Side-chain changes in a minibinder against a bacterial flavin reductase-like protein

A tyrosine on a target loop lies at the centre of this site, where a loop and neighbouring strands of the starting binder meet. The target is a bacterial flavin reductase-like domain-containing protein, and the binder has 90 residues. All structures and effects here are computed: a model's assessment of the interface, rather than an experiment, decides each outcome.

Target sequence: MKIEIGKDFPQCFIPSYPEEFKLFSHFETTARIPTVLLAIITWKENGKPNVCFHAWSCFHGDKIAFFAVMGNLYQHTHTYANIQREKCFCINFLPISYYDKLIDTINHNNYEADEFSVGKFALINAKTIHAPMIQEAFINMECTLKETLDLSGAGITAMMIGQVPHISVEEEYAQGYEKRYGKDGFMMLVPGPQDLKTGEPNQSAIATINIEKYD

Starting binder sequence: GMKSVEMKISPKDMSKKLKKLMKNEDLRVAFANPKFDPQHPGSTVYDMVVSSGGEEYLAVAVVHKKTNEATLYGGKDMPDDVFDALAKAL

Backbone model:
Amino acid sequence: MKIEIGKDFPQCFIPSYPEEFKLFSHFETTARIPTVLLAIITWKENGKPNVCFHAWSCFHGDKIAFFAVMGNLYQHTHTYANIQREKCFCINFLPISYYDKLIDTINHNNYEADEFSVGKFALINAKTIHAPMIQEAFINMECTLKETLDLSGAGITAMMIGQVPHISVEEEYAQGYEKRYGKDGFMMLVPGPQDLKTGEPNQSAIATINIEKYD
Amino acid sequence: GMKSVEMKISPKDMSKKLKKLMKNEDLRVAFANPKFDPQHPGSTVYDMVVSSGGEEYLAVAVVHKKTNEATLYGGKDMPDDVFDALAKAL
Repeated sequence: MKIEIGKDFPQCFIPSYPEEFKLFSHFETTARIPTVLLAIITWKENGKPNVCFHAWSCFHGDKIAFFAVMGNLYQHTHTYANIQREKCFCINFLPISYYDKLIDTINHNNYEADEFSVGKFALINAKTIHAPMIQEAFINMECTLKETLDLSGAGITAMMIGQVPHISVEEEYAQGYEKRYGKDGFMMLVPGPQDLKTGEPNQSAIATINIEKYD
Repeated sequence: GMKSVEMKISPKDMSKKLKKLMKNEDLRVAFANPKFDPQHPGSTVYDMVVSSGGEEYLAVAVVHKKTNEATLYGGKDMPDDVFDALAKAL
């Protein structure tokens, strides 16, 4: 038997106030899809680097092109402004051992600060675009801005689509599945789901991959 | 531009003020359940719908959990007087 979720939300969901689920999609709390946790790196207008986490993403090819889709990117962020101005950005994938260091770097983000000096990451230049990269990342994905889509029109979030002309991969990570797909590989955001039977909320989590099957 | 204003308020106090504004007939605020967003680690994010004068506007508040430093952002079409009233109420 399946729980069916459509126009009507589950009976156990108690809105915090009337009309919550008429104004905000109940699918956001029910369809908590895990996704990769990554760092977007850009130049600020003053030439200093900027880093932020992002997760709402997918990656796919279409003929000879490859695309990185960054959904739900808040338009008030420095990252949004930097990408709109520079028309490019770099995606960096780091292991969970760097999570706290990335948090510290992001939390000291102000216009005049060199975020990398606080986080002690090594900054290098991208190979094909005007963007910085984190040398410690096991994958650097260089992106040119292809599209910016504000689906609601409200000026709050945007979907930013990058076309990927270049990827740098650490040699150690290129040769074995375990590095990328283990405790030293991709971080995953597990968005805290609401229990569909009890309505209880759950905390979000950061996870790593454990491969169960090869195809 | 997006309108913004900085303030100092805890997530607990922000939630209390927003819940009070849900009943305000002149400036009614509805907000999504406060959430973690990786774009603002260490902060609670409030996506809001603000109703004033028969119109609805979008806003976002970002409230740092430890420092209580917060920023309110107004959506594209929010009038200055509505944004200022919202900021004053918080």

The tyrosine is target Y74. Beside it, the binder loop from F36 to P41 lies against target F53, H54, W56, I103, I106 and L189. Target Y17 to F24 form one flank of the site, and A154 and I156 another. Each candidate is built from and compared with the template, the best design so far. Mutations always refer to the binder.

The first candidate is Q39->Y. This loop glutamine rests against target H54, L73 and Y74 and hydrogen-bonds to the backbone of N72 and Y74. The modelled interaction gets much weaker, and the binder cannot be placed reliably. A bulky ring probably cannot reproduce the bonds made by the slender amide.

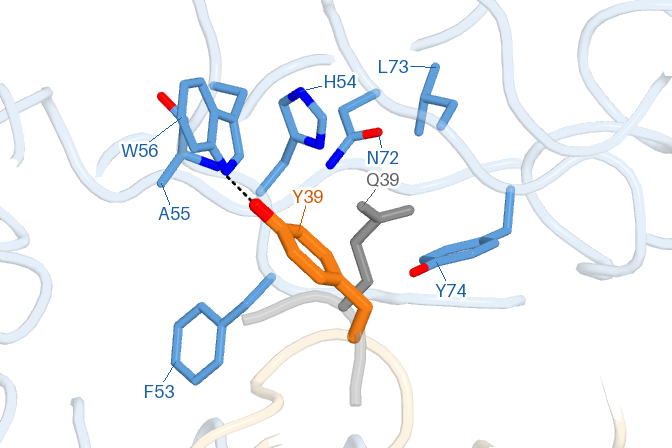
Q39->Y near target H54, N72, L73 and Y74, with the old side chain gray, the new one orange and target residues blue. Dashes in these pictures mark polar contacts in a single prediction; the text counts only contacts that most of the models share.

Q39->I puts a branched hydrocarbon in place of the same glutamine. It ranks far worse, with no dependable binding geometry. Isoleucine has no polar side-chain atoms, so it would leave the target backbone without its hydrogen-bond partner.

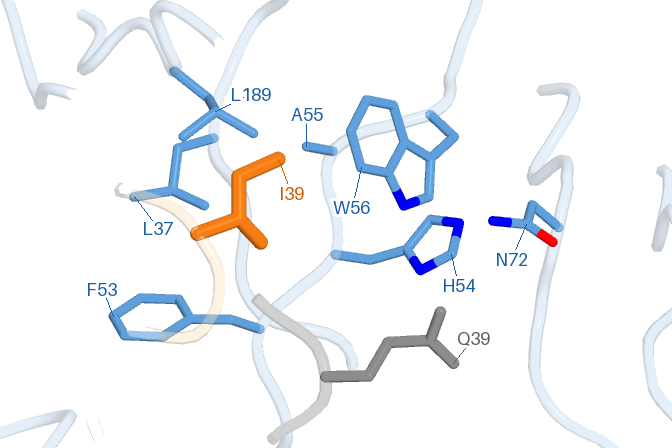
Q39->I, laid onto the template's pose, near target F53, H54, W56 and N72.

A32->L + P41->W enlarges a strand alanine touching target F24 and a loop proline touching target I103 and I106. The rank is essentially unchanged, and neither mutation is kept. Leucine still meets F24, while tryptophan also reaches target F53 and Y99. Binder H40 gains contact with target Y74 as binder V45 loses it, so gains and losses may cancel.

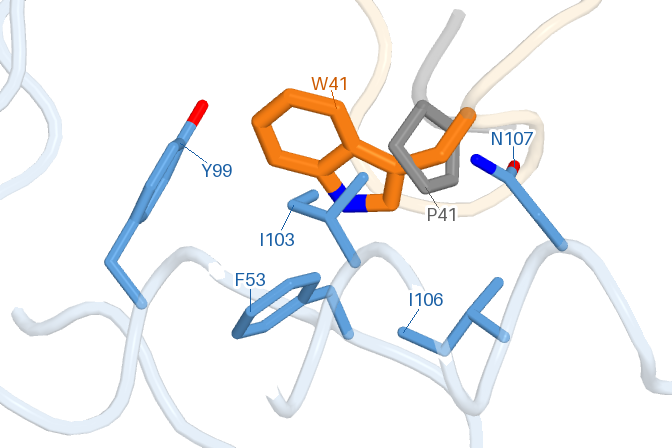
P41->W beside target F53, Y99, I103 and I106.

V60->E replaces a strand valine that sits against target Y74 and I156. The candidate is inferior by the score, and its placement is uncertain. A carboxylate is probably costly to bury between an aromatic ring and an aliphatic side chain.

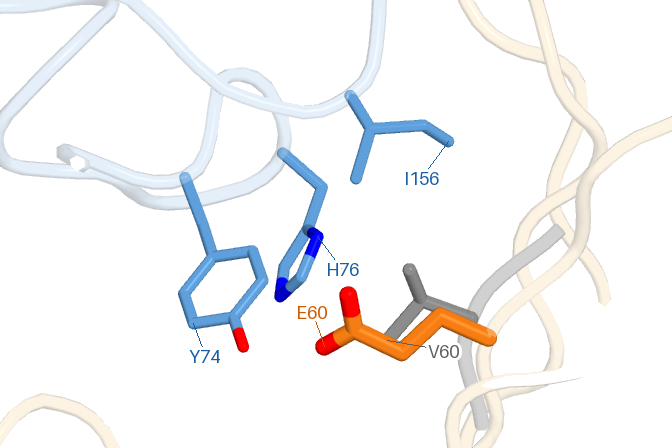
V60->E among target Y74, H76 and I156.

A32->F + K35->T + V62->D changes the alanine on target F24, a loop lysine grazing target E28 and Y74, and a strand valine grazing target H76. The model finds this candidate less likely to bind. No trustworthy complex emerges, and the loss cannot be assigned to any one mutation.

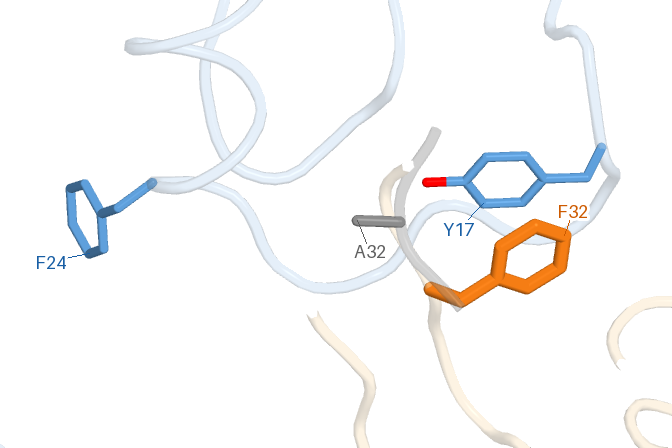
A32->F near target Y17 and F24.

D37->Q + D47->S removes two carboxylates: loop D37 hydrogen-bonds to target W56, and strand D47 to target Y74. The predicted interaction weakens sharply and the pose becomes unreliable. Serine may be too short to reach the tyrosine, and glutamine is a weaker acceptor than aspartate, but their effects are not separated here.

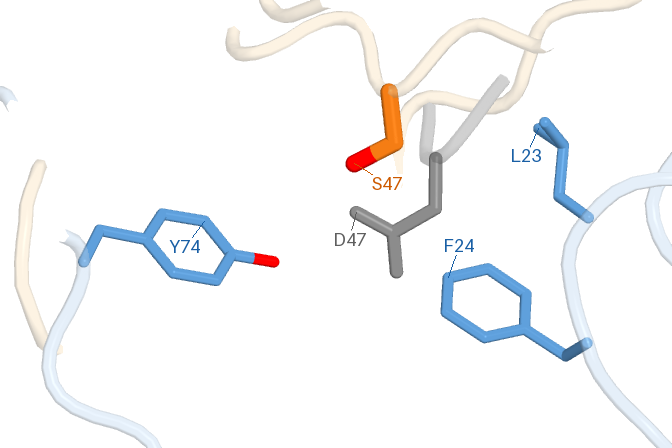
D47->S near target L23, F24 and Y74.

V45->K alters another strand valine lying against target Y74. The result ranks far below the template, without a settled pose. A long, charged side chain seems a poor substitute for a compact nonpolar one beside this ring.

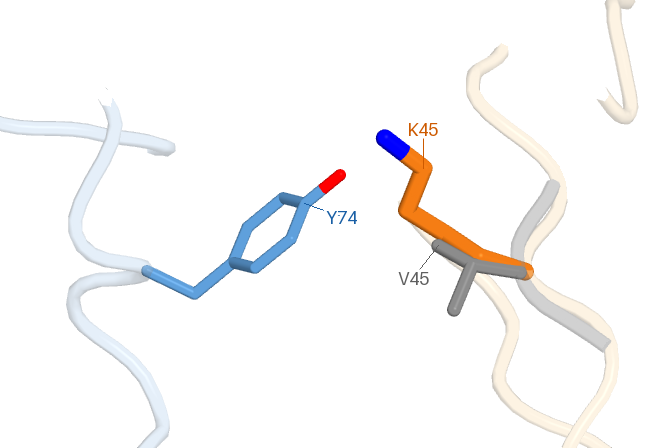
V45->K, laid onto the template's pose, beside target Y74.

Q39->E keeps the shape of the glutamine that bonds to the backbone of target N72 and Y74, but makes it an acid. By the model, binding is much less likely, and no clear arrangement is found. Glutamate cannot donate a hydrogen bond and would bury a charge. Taken with tyrosine and isoleucine, this suggests that the pocket needs the neutral amide itself.

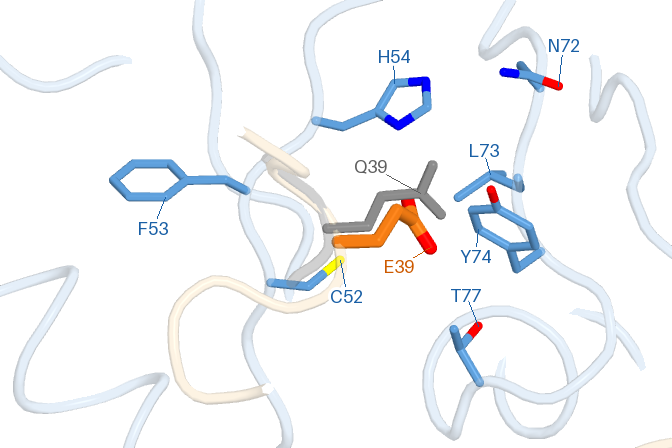
Q39->E near target H54, N72, L73 and Y74.

D47->Y + A59->D changes the aspartate bonded to target Y74 and a strand alanine that only brushes target I156. The pair is far inferior by the score and leaves the docking in doubt. Loss of the carboxylate, crowding by the ring and the new charge at position 59 could each contribute.

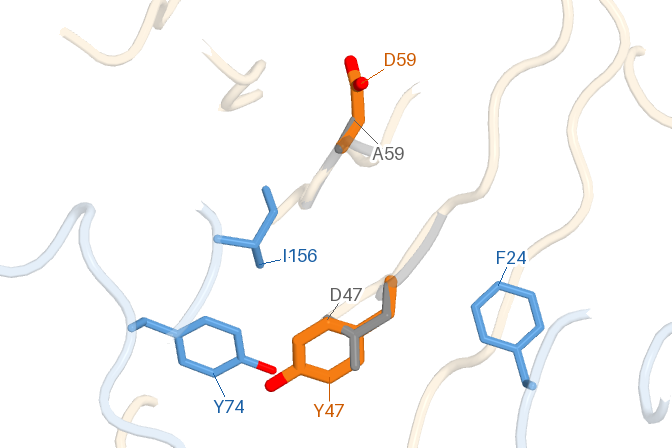
D47->Y + A59->D, laid onto the template's pose, near target F24, Y74 and I156.

M48->H replaces a strand methionine with only marginal contact to target F24. It ranks worse, and the model is unsure where the binder sits. So faint a contact does not explain the loss; the methionine may instead support the binder's own fold.

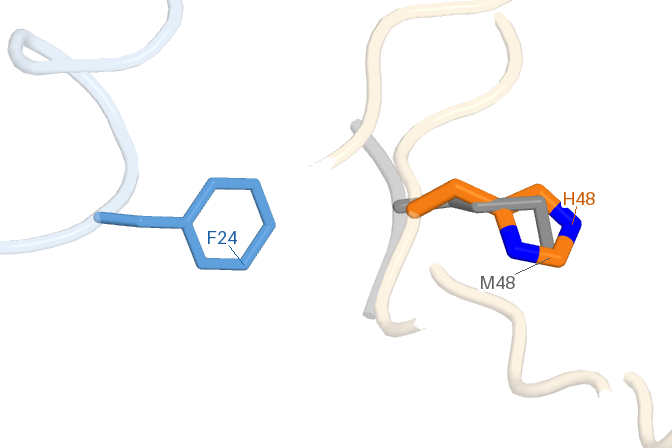
M48->H near target F24.

D47->A removes the hydrogen bond to target Y74 with no accompanying mutation. The modelled interaction is much weaker, and no credible pose remains. Losing this aspartate is therefore damaging on its own. All the replacements tried here lack its carboxylate, which probably anchors the tyrosine hydroxyl.

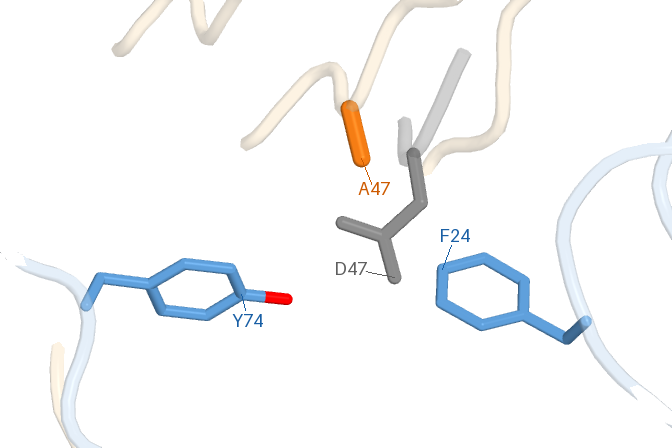
D47->A near target F24 and Y74.

A30->W + A32->W + G42->N changes strand alanines touching target Y17 and F24, respectively, and a loop glycine with no persistent contact. The candidate ranks better and becomes the template. Binder W30 now lies on target E19 and L23, W32 covers F24 and E28, and N42 hydrogen-bonds to target N107, although binder L58 leaves target I156. The rings plausibly fill space along the flank while the amide adds a polar link. No single mutation can be credited, especially since larger residues at position 32 brought no gain in other combinations.

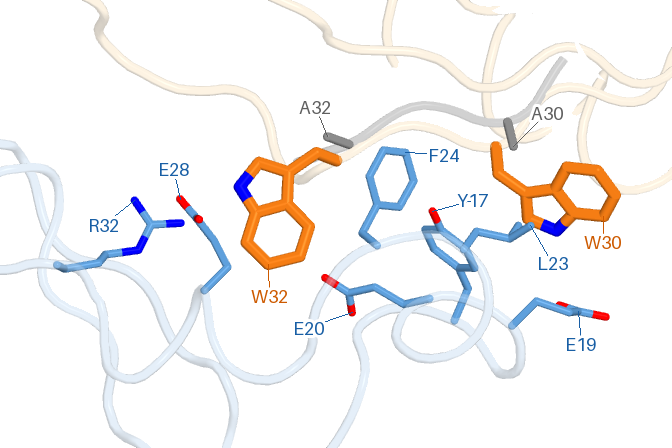
A30->W and A32->W along target Y17, E19, L23, F24 and E28.

M22->D + P38->R replaces a helix methionine on target Y17 and the loop proline nestled among target L37, F53, H54 and L189. Binding becomes far less likely by the model, which offers no reliable complex. Both mutations put charge against largely nonpolar surfaces, and losing proline may also loosen the loop; either could be responsible.

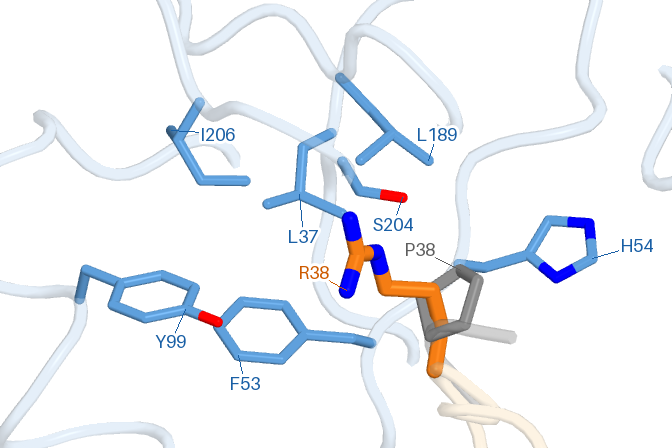
P38->R near target L37, F53, H54 and L189.

P41->Y + V60->S + K76->F changes the proline on target I103 and I106, the valine on target Y74 and I156, and a loop lysine whose backbone bonds to that of target A154. The combination ranks worse. Binder F76 keeps the backbone bond and leans on target A154 and G155, but Y41 loses target I106 and S60 loses target Y74, amid smaller shifts elsewhere. Reduced nonpolar packing may be the cause, which would agree with the glutamate result at position 60.

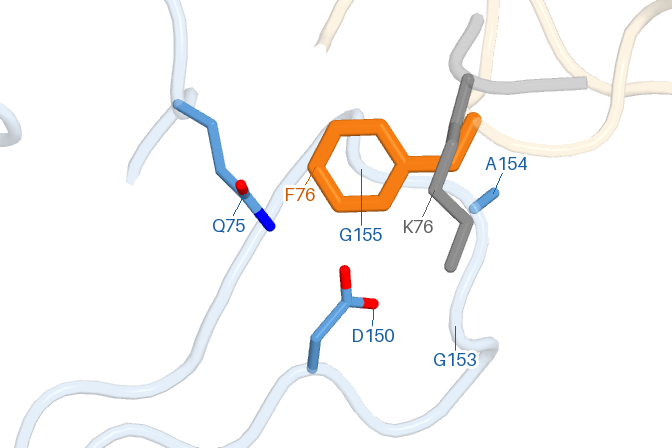
K76->F beside target G153, A154 and G155.

M22->F + Y73->W enlarges the helix methionine on target Y17 and a strand tyrosine on target H76. The modelled interaction gets stronger, and both mutations enter the template. Binder F22 spans target Y17, P18 and E19, while W73 stays on target H76. Binder K19 also meets target Y17, and binder L58 regains target I156. Broad rings probably suit these aromatic and proline surfaces, though the share of each mutation is unknown.

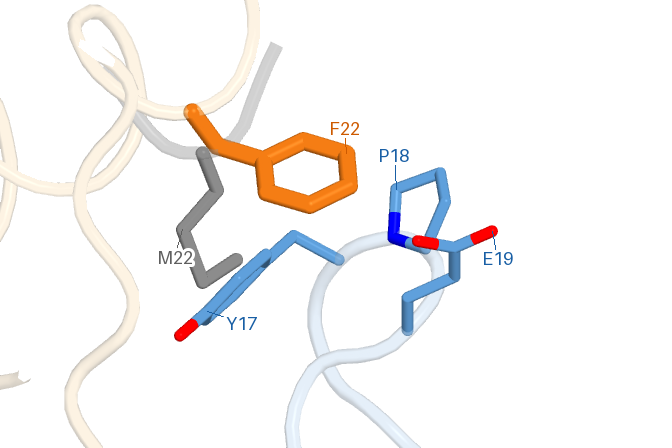
M22->F against target Y17, P18 and E19.

M14->V changes a helix residue with no lasting target contact. The candidate is far inferior by the score. Valine makes no steady contact either; binder R28 gains a salt bridge to target E19, and binder P41 loses target F53. These shifts hardly explain so large a drop. Valine is shorter and less suited to helices, so it may disturb the binder's internal packing.

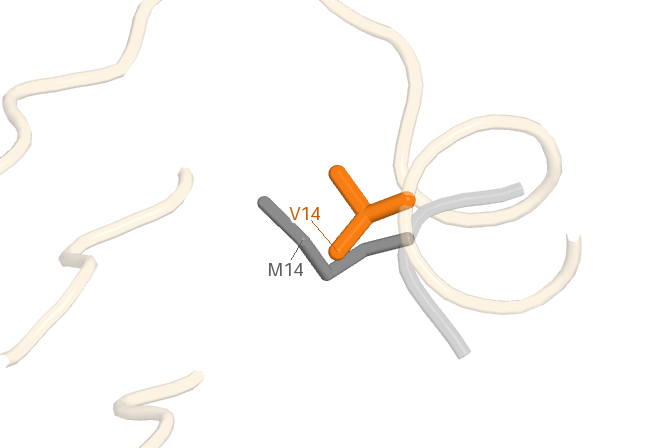
M14->V, with no target residue close enough to be drawn.

D37->E lengthens the loop aspartate that hydrogen-bonds to target W56 and touches W56 and Y74. The model rates this candidate more likely to bind, and it becomes the template. Glutamate keeps the hydrogen bond and the Y74 contact but no longer packs against W56; binder F36 loses target S204, and binder L58 loses target I156. With no new contact to explain the gain, one possibility is that the longer acid reaches W56 with less strain. The earlier glutamine had similar length, but lacked the charge and came with D47->S.

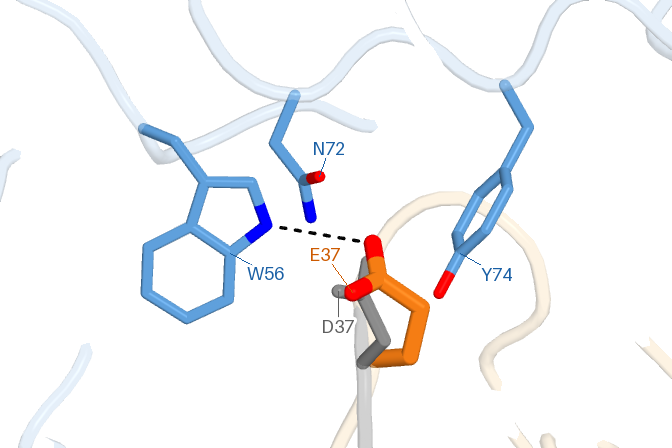
D37->E beside target W56, N72 and Y74.

The best design overall carries M22->F + A30->W + A32->W + D37->E + G42->N + Y73->W. It ranks far better than the starting binder, and its interface is predicted with confidence.

Final binder sequence: GMKSVEMKISPKDMSKKLKKLFKNEDLRVWFWNPKFEPQHPNSTVYDMVVSSGGEEYLAVAVVHKKTNEATLWGGKDMPDDVFDALAKAL

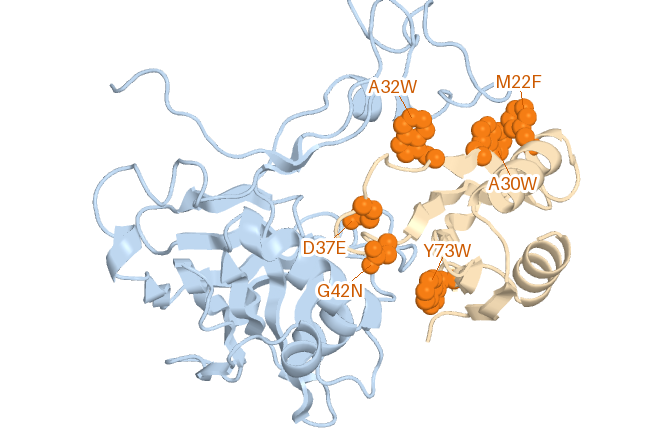
The final complex, with the target pale blue, the binder pale orange and side chains that differ from the start as orange spheres.

The predictions favor a precisely matched centre around target Y74. Binder position 39 needs glutamine to bond to the backbone of target N72 and Y74, and position 47 needs aspartate for its bond to the tyrosine. Compact nonpolar residues at binder positions 45 and 60 enclose the ring, and glutamate at 37 is preferred to aspartate opposite target W56. Binder P38 remains against target F53, H54 and L189, and binder P41 against target I103 and I106, where combinations containing larger rings gave no advantage.

Toward the edges, the predictions favor aromatic side chains at binder positions 22, 30 and 32, along target Y17 to T29, and at 73, on target H76, together with asparagine at 42 facing target N107. These are supported as groups rather than individually. They argue against replacing binder Q39 or D47, against placing charge on the nonpolar contacts around target Y74, and against assuming that binder residues such as M14 and M48 are free to change because they make little contact with the target.